# Reading a nanobody interface on a PaaI family thioesterase

A histidine sits on a helix of this bacterial PaaI family thioesterase, a polar ring in a site rich in leucine and valine. Around it lies the surface that our binder, a nanobody, is modelled against. Every structure and binding effect here is predicted by computation, not measured in a laboratory.

Target sequence: VSAEKCQLTLTVKDVHKQPYGLVHGGLNGVLIETACSLGANENVPENTFAVGIDLQVNHLRSVHDGSLTVIATPDHSGKTLQVWEAKIYNADHQLTSVGRCTLTNK

Starting nanobody: QVQLVESGGGLVQAGGSLRLSCAASGILENFEYVAWYRQDPGKQRALVARITPLGITQYDDSVKGRFTISRDNAKNTVHLQMNSLKPEDTAVYYCNALERSNRRRYWGQGTQVTVSS

A model of the two together, with the target as the first chain:
Amino acid sequence: VSAEKCQLTLTVKDVHKQPYGLVHGGLNGVLIETACSLGANENVPENTFAVGIDLQVNHLRSVHDGSLTVIATPDHSGKTLQVWEAKIYNADHQLTSVGRCTLTNK
Amino acid sequence: QVQLVESGGGLVQAGGSLRLSCAASGILENFEYVAWYRQDPGKQRALVARITPLGITQYDDSVKGRFTISRDNAKNTVHLQMNSLKPEDTAVYYCNALERSNRRRYWGQGTQVTVSS
Repeated sequence: VSAEKCQLTLTVKDVHKQPYGLVHGGLNGVLIETACSLGANENVPENTFAVGIDLQVNHLRSVHDGSLTVIATPDHSGKTLQVWEAKIYNADHQLTSVGRCTLTNK
Repeated sequence: QVQLVESGGGLVQAGGSLRLSCAASGILENFEYVAWYRQDPGKQRALVARITPLGITQYDDSVKGRFTISRDNAKNTVHLQMNSLKPEDTAVYYCNALERSNRRRYWGQGTQVTVSS
């Protein structure tokens, strides 16, 4: 983990799923924003924090079970704003979602 | 005030295991995350592992597959199971948490882990 890359893992459990056993699409948003926020907060002084103000998500592949890996990297790290992008992969290393988060430093 | 208290550190032979515990005085669900950091002699603190209420985890590459972070909500405790310990894992380990509502960060006092060859 660093100010240049944030990698997270989630093992899918029943709490993450909607009816019919598919992972809820909103989980992609949670994973992407979490990874971007944690990465962005490595780029701010300890007594400040970065807060998300925009989130864009593309849902590319359905997920049933197994592990998800989220990798976030910065596109821009300024004094006022940060832009991060993130990708989610399943256990077979297939891309399941992509997204972008804009954060403001406070 | 939230307090974090670490325990479980000590001296262990290389290849051994230790289980660190971080007991929180507040409810774990109030934290955006709880994490373990370690500080090598002469260096700055570095993230070892982090866990969120939903079970999203993050590990430093050097500990993946050997360390496991977990939550025990009933006991307000977060654990770090450290297996296959190496001498380079020797450090002071600190518990860290971010409180969701007020964005305050809390640190424990640290617990020493020493791995001998």

Numbering runs sequentially along each chain, without an antibody scheme. Edits always belong to the nanobody, whose binding loops are CDR1, CDR2 and CDR3. Initially, CDR2 meets the target's strand around Thr9 and the helical His16 and Leu31, CDR1 reaches its Leu38, and CDR3 lies near its Phe49.

## 1. Mutant G55W, T57N, R105Y

What happens with tryptophan and asparagine in CDR2 and tyrosine in CDR3?

Result: The mutant is strongly disfavored by the calculation. Originally, Gly55 grazes the target's Thr9 and Leu10, Thr57 hydrogen-bonds to Thr9's backbone, and Arg105 bonds to the backbones of Glu46 and Thr48. The mutant has no reliable binding position, so we cannot trace these contacts or blame one edit.

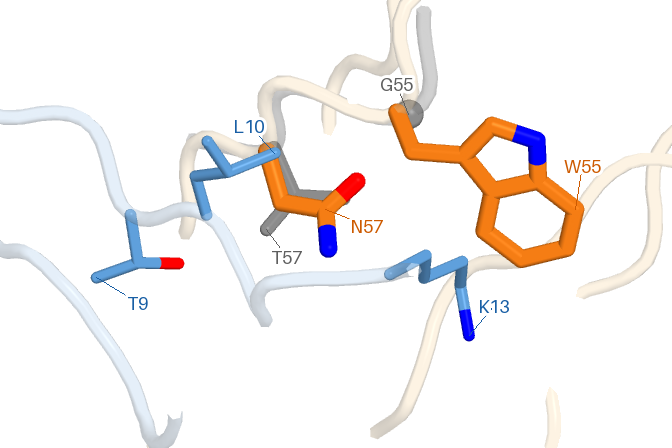
T57N and G55W near target Thr9, Leu10 and Lys13, with old side chains gray, new ones orange and target residues blue. These views use one predicted model apiece and draw its polar contacts as dashes; the description keeps to bonds found in a majority of the models.

## 2. Mutant R50H, G55V, R105K

Suppose two arginines become histidine and lysine, and the CDR2 glycine becomes valine?

Result: The calculation strongly disfavors this combination and cannot place it with confidence. Arg50, in CDR2, normally rests against the target's Leu38 and forms a salt bridge with its Glu42. Histidine is shorter and mostly neutral, so it may preserve neither, though the other edits could matter as much.

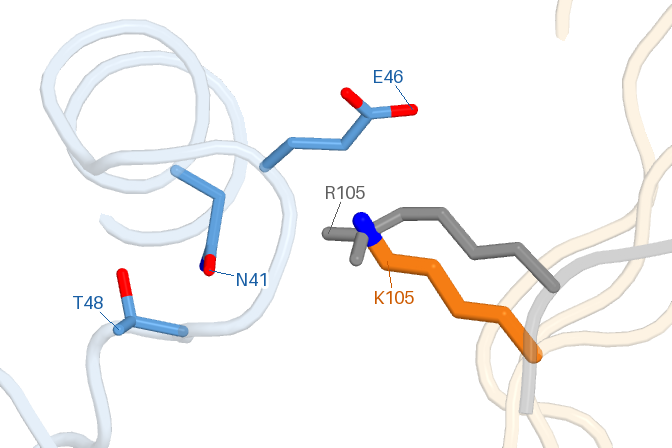
R105K beside target Asn41, Glu46 and Thr48.

## 3. Mutant R50L, G55K, R103F

How do leucine and lysine in CDR2 fare alongside phenylalanine in CDR3?

Result: Together they are heavily disfavored. Arg103 starts against the target's Phe49, a reasonable partner for another aromatic ring, but Leu50 cannot form a salt bridge and Lys55 adds bulk and charge. No trustworthy complex emerges to separate these effects.

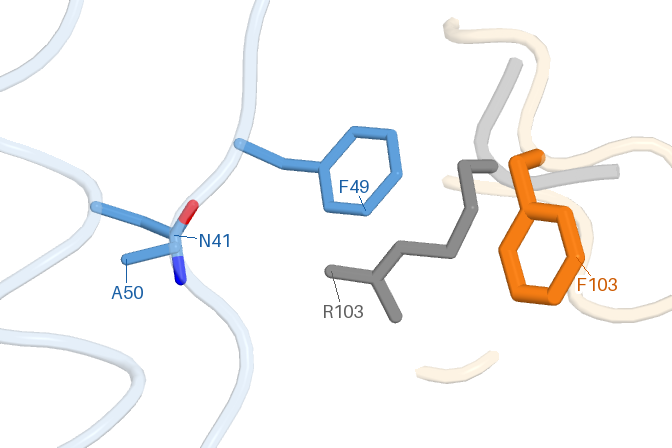
R103F, laid onto the earlier design's pose, near target Asn41, Phe49 and Ala50.

## 4. Mutant R50K, T57A, R105G

What if position 50 keeps its charge while positions 57 and 105 shrink?

Result: This mutant, too, is strongly disfavored by the calculation. Alanine and glycine lack the side-chain groups that bond to the target's backbone at Thr9, Glu46 and Thr48. That may contribute, but the mutant's placement is too uncertain to tell.

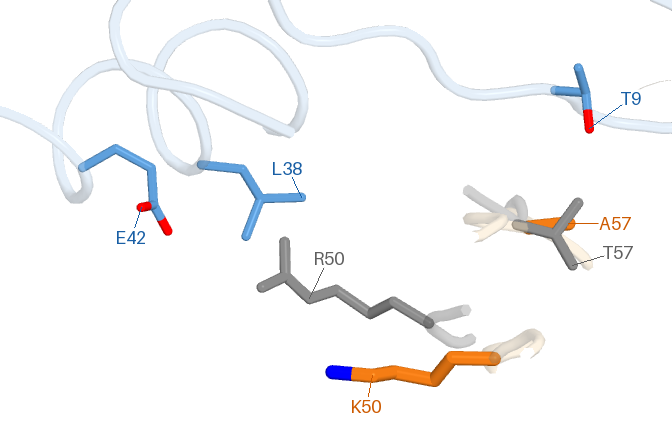
T57A and R50K with target Thr9, Leu38 and Glu42.

## 5. Mutant L54V, I56V, T57D

What follows from shortening two hydrophobic CDR2 residues and adding an acid?

Result: The calculation disfavors the mutant by a wide margin. In the starting design, Leu54's backbone bonds to the target's His16, and Ile56 nestles against Leu8, Leu10 and Leu31. Aspartate might be costly to bury against the target's strand, but no dependable pose supports that guess.

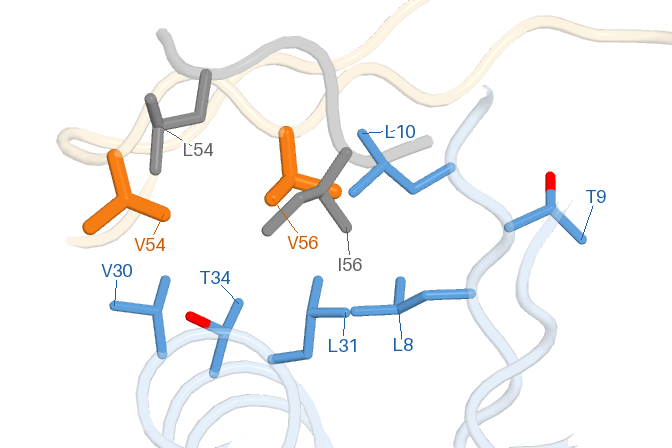
I56V and L54V among target Leu8, Leu10, Val30, Leu31 and Thr34.

## 6. Mutant T57V

Does it matter if this CDR2 threonine swaps its hydroxyl for a methyl group?

Result: T57V is favored by the calculation and becomes the best design so far. The backbone-to-backbone hydrogen bond with the target's Thr9 survives, while the side-chain bond gives way to packing against Thr9. Valine has nearly threonine's shape and suits an extended backbone, so it plausibly keeps the pairing without a hydroxyl to strip of water.

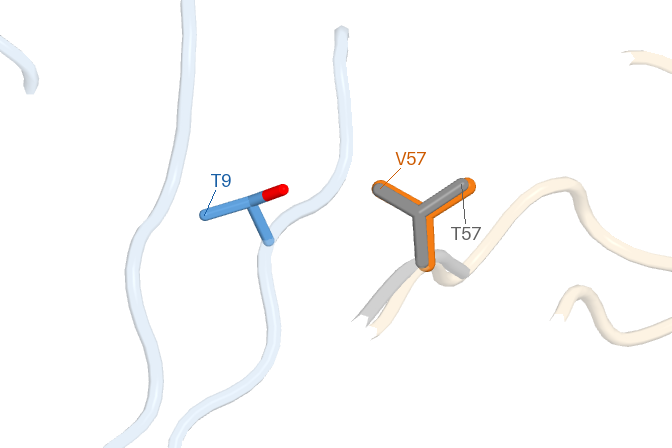
T57V beside target Thr9.

## 7. Mutant G55V, V57T, Q58L

What if threonine returns to CDR2, with valine and leucine nearby?

Result: Against the best design so far, this is strongly disfavored, with no credible pose. It undoes the helpful valine at 57 and replaces Gln58, which lies against the target's Val1 and Leu8. Leucine looks suited to those neighbors, but its own effect remains unknown.

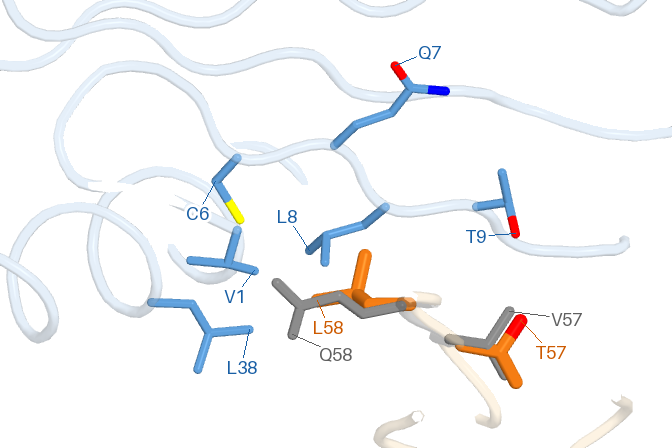
Q58L and V57T, laid onto the earlier design's pose, near target Val1, Gln7, Leu8 and Thr9.

## 8. Mutant L54E

How does glutamate alone fare at position 54 in CDR2?

Result: The edit is disfavored by the calculation. Leu54's backbone hydrogen bond to the target's His16 disappears, and Glu54 only brushes Leu10 and His16. A charge may sit uneasily on this largely hydrophobic surface, at least with the loop's present sequence.

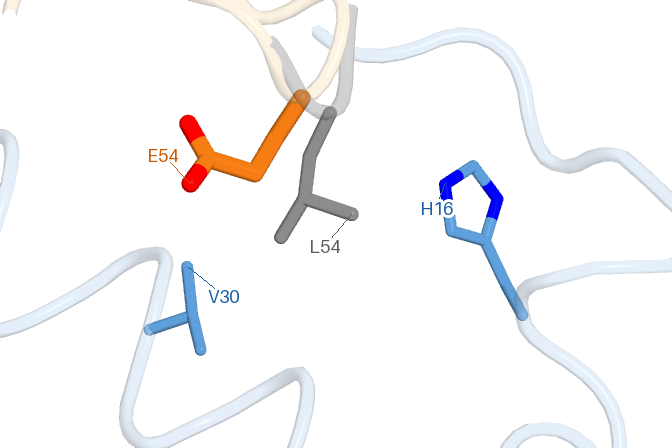
L54E near target His16 and Val30.

## 9. Mutant V57T, R103H, R104P

What about restoring threonine while CDR3 takes histidine and proline?

Result: The calculation strongly disfavors the trio and finds no convincing placement. The packing valine at the target's Thr9 is removed, and the residue facing Phe49 changes. Arg104 has no lasting target contact, though proline there could reshape its loop.

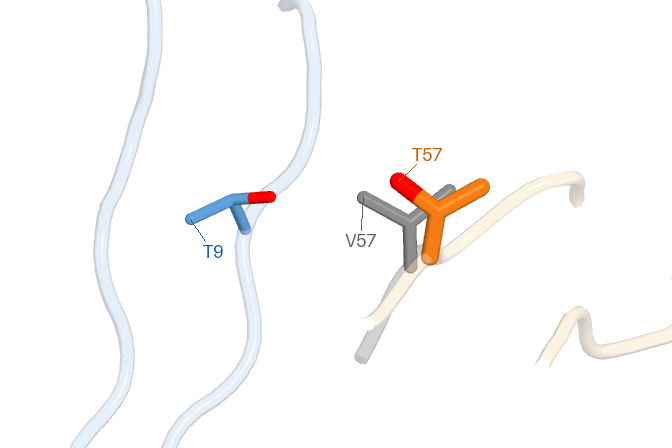
V57T beside target Thr9.

## 10. Mutant G55Y, R103H, R105Q

And tyrosine in CDR2, with histidine and glutamine in CDR3?

Result: This combination is favored, and it is carried forward as the best design so far. Where Gly55 merely skims the target's Thr9 and Leu10, Tyr55 packs against Lys13 and Val15. His103 keeps the contact with Phe49, position 105 has no steady partner before or after, and Ile56 loses touch with Leu10.

A ring lying across valine and lysine's hydrocarbon stem is a plausible source of the gain, though no mutant isolates it. Bulk alone is no guarantee, since the earlier mutant containing Trp55 fares badly.

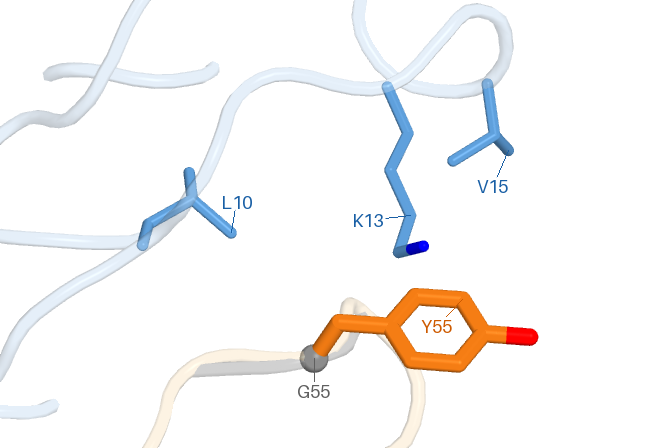
G55Y near target Leu10, Lys13 and Val15.

## 11. Mutant Y33V, L54F, Y55R

What happens if two tyrosines are replaced and position 54 turns aromatic?

Result: The mutant is strongly disfavored by the calculation. It removes the rings of Tyr33, in CDR1 against the target's Leu38, and Tyr55, against Lys13 and Val15. It also enlarges Leu54, which by now touches Val30. Arginine near Lys13 could be repelled, but the model settles on no reliable pose.

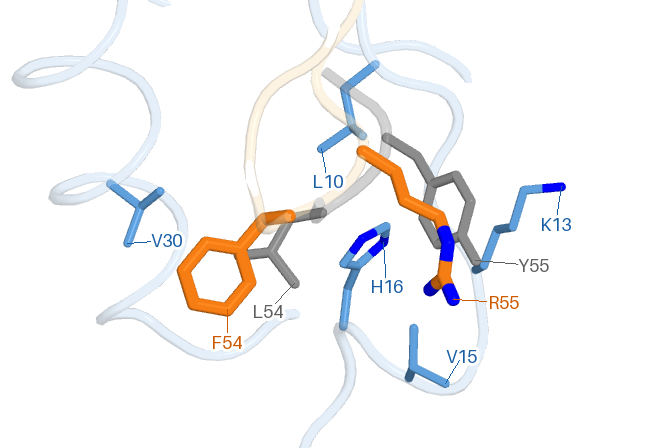
Y55R and L54F near target Lys13, Val15, His16 and Val30.

## 12. Mutant L54E

How does glutamate at 54 fare with tyrosine next door?

Result: Once more, the calculation disfavors it. This time Glu54 keeps both the backbone bond to the target's His16 and the packing against Val30, so the contacts do not explain the loss.

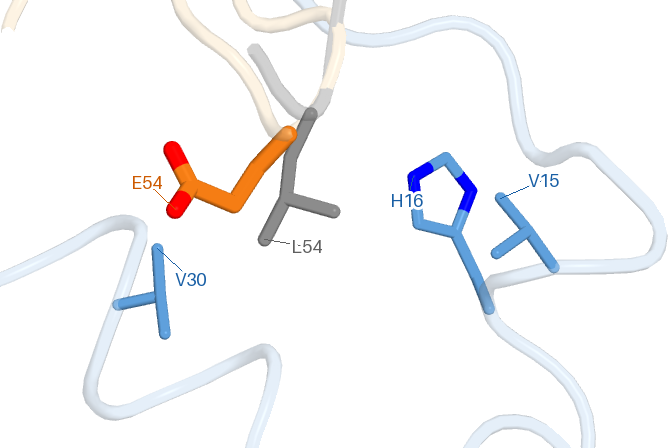
L54E with target Val15, His16 and Val30.

## 13. Mutant E32A, L54E, I56A

What if that glutamate comes with alanines in CDR1 and CDR2?

Result: The calculation favors this mutant, which takes over as the best design so far. Glu54 retains the target's His16 and Val30 and also reaches Leu27. Ala56 keeps Leu8 but lets go of Leu31, while Gln58 gains a hydrogen bond to the backbone of Gln7. Position 32 has no steady contact in either form.

Since L54E alone is disfavored twice, context evidently matters. A smaller residue at 56 may let the loop settle differently, or removing Glu32 may offset the added charge. We cannot separate these possibilities.

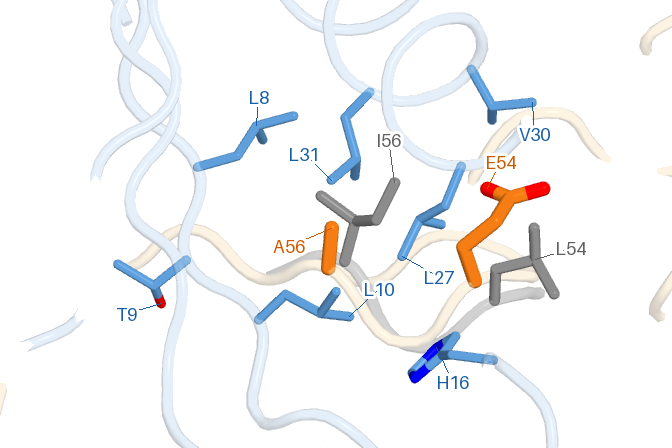
I56A and L54E among target Leu8, His16, Leu27, Val30 and Leu31.

## 14. Mutant E29D, N30D, V34T

What do two aspartates and a threonine do in CDR1?

Result: The mutant is neither favored nor disfavored, and the edits are not kept. None of these positions holds a steady target contact before or after, which probably explains the tolerance.

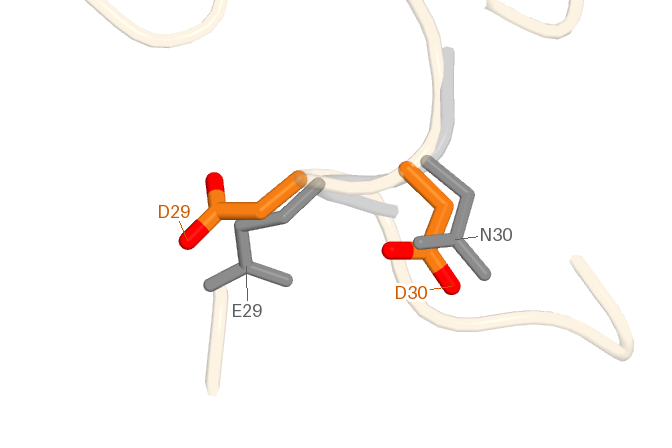
E29D and N30D, with no target residue close enough to draw.

## 15. Mutant Y33F, E54W, A56G

Suppose Tyr33 loses its hydroxyl, position 54 grows and position 56 shrinks again?

Result: These edits are heavily disfavored by the calculation, leaving the binding position uncertain. Tryptophan may crowd the target's Leu27 and Val30, where glutamate fits, and glycine removes the methyl group facing Leu8. Phenylalanine could in principle still cover Leu38, but is not tested alone.

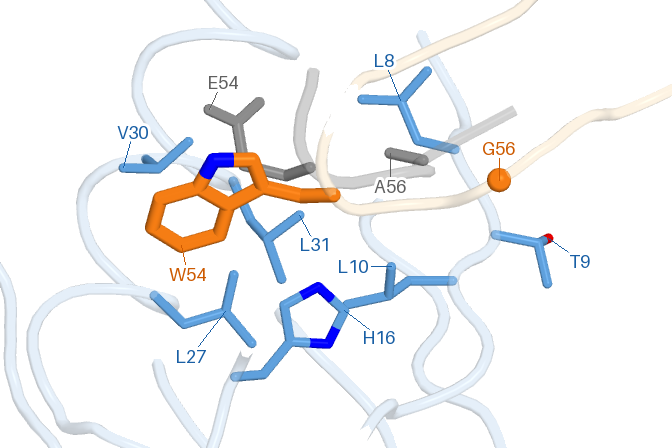
E54W and A56G near target Leu8, His16, Leu27 and Val30.

## 16. Mutant S101E

What does an added negative charge do in CDR3?

Result: The calculation shows no real preference, so Ser101 stays. Neither serine nor glutamate engages the target steadily. Val57 regains packing against the target's Thr9, which has lapsed in the best design so far, without a noticeable benefit.

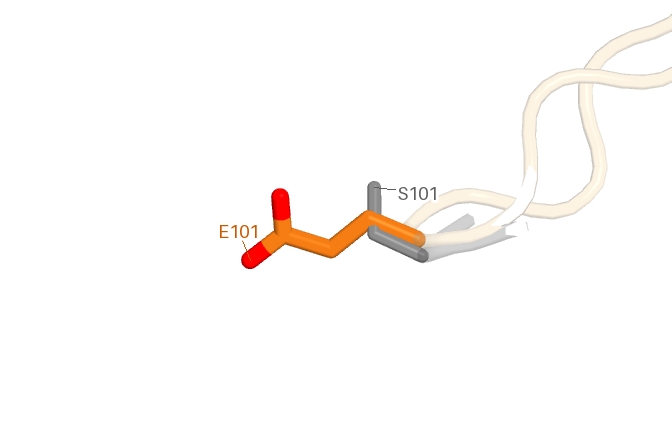
S101E, with no target residue close enough to draw.

## 17. Mutant Y33D, R50L, Y55S

What follows when both contacting tyrosines become small polar residues and Arg50 becomes leucine?

Result: The mutant is strongly disfavored. Asp33 loses the target's Leu38, although Leu50 still touches it, and Ser55 gives up Lys13 and Val15, only grazing Thr9 and Leu10. The nanobody shifts, and Gln58 loses its hold on Gln7 and Leu8. This suggests that the rings help position the binder, though R50L may share responsibility.

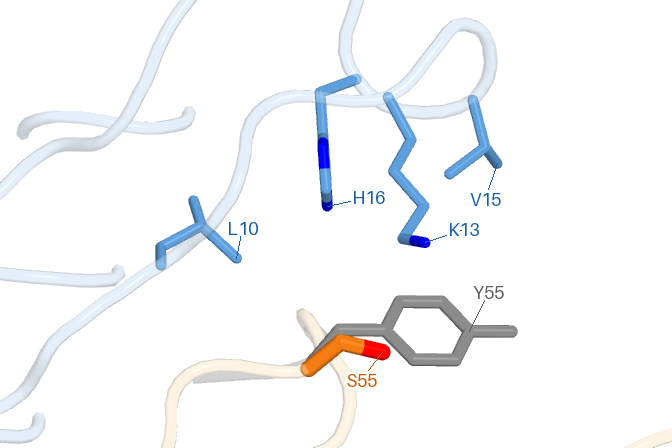
Y55S near target Leu10, Lys13, Val15 and His16.

## 18. Mutant L98P

How does proline fare early in CDR3?

Result: It leaves the calculation essentially indifferent and is not adopted. Position 98 has no persistent target contact as leucine or proline, and the loop apparently accommodates the stiffer backbone.

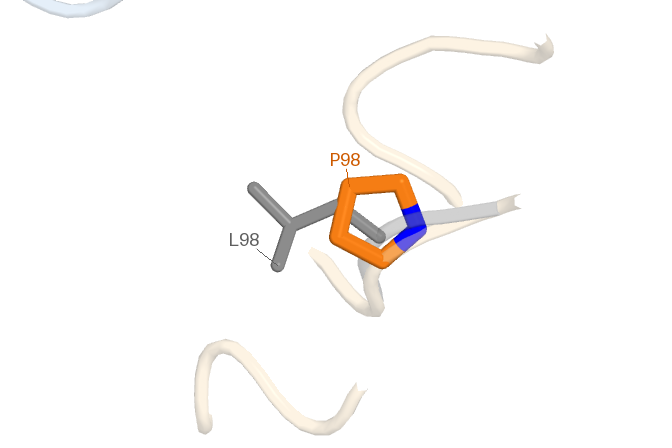
L98P, with no target residue close enough to draw.

## 19. Mutant E54V, Y55K, V57I

What if CDR2 takes valine, lysine and isoleucine together?

Result: The combination is strongly disfavored by the calculation. Val54 preserves the contacts with the target's His16, Leu27 and Val30, and Ile57 still bonds to Thr9 through its backbone. Lys55, however, loses the packing on Lys13 and Val15 and scarcely reaches Thr9 and Leu10. The missing ring is the likeliest explanation, although it is not isolated.

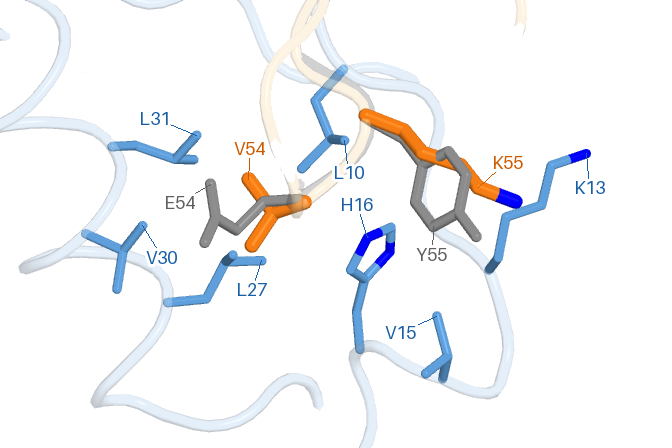
E54V and Y55K near target Lys13, Val15, His16, Leu27 and Val30.

## What this target wants

The best design overall is mutant 13, carrying E32A, L54E, G55Y, I56A, T57V, R103H and R105Q. It is strongly favored over the start, with moderate confidence in its predicted interface.

Final nanobody: QVQLVESGGGLVQAGGSLRLSCAASGILENFAYVAWYRQDPGKQRALVARITPEYAVQYDDSVKGRFTISRDNAKNTVHLQMNSLKPEDTAVYYCNALERSNHRQYWGQGTQVTVSS

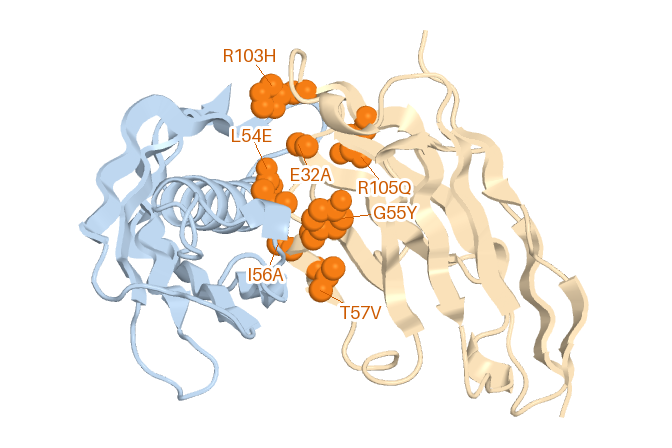
The whole final complex, with the target pale blue, the binder pale orange and side chains that differ from the start as orange spheres.

The predictions favor an interface carried mainly by CDR2. Valine at 57 pairs its backbone with the target's Thr9 and is the only edit shown to help alone. Tyrosine at 55 covers Lys13 and Val15, alanine at 56 meets Leu8, and Gln58 touches Val1 and Leu8 while bonding to Gln7. Position 54 bonds through its backbone to His16 and packs against Leu27 and Val30, but glutamate there is favored only alongside E32A and I56A.

Beyond that stretch, the favored design keeps the nanobody's Tyr33 and Arg50 against the target's Leu38, though the original salt bridge to Glu42 is gone, and sets His103 against Phe49 and Val51. The tested changes at 29, 30, 34, 98 and 101 make little difference.

The predictions argue against small or positively charged replacements for Tyr55, large rings at 54, polar residues at 57, and replacing Tyr33 or Arg50. Most of these warnings come from combined edits, so they are leads to test one at a time.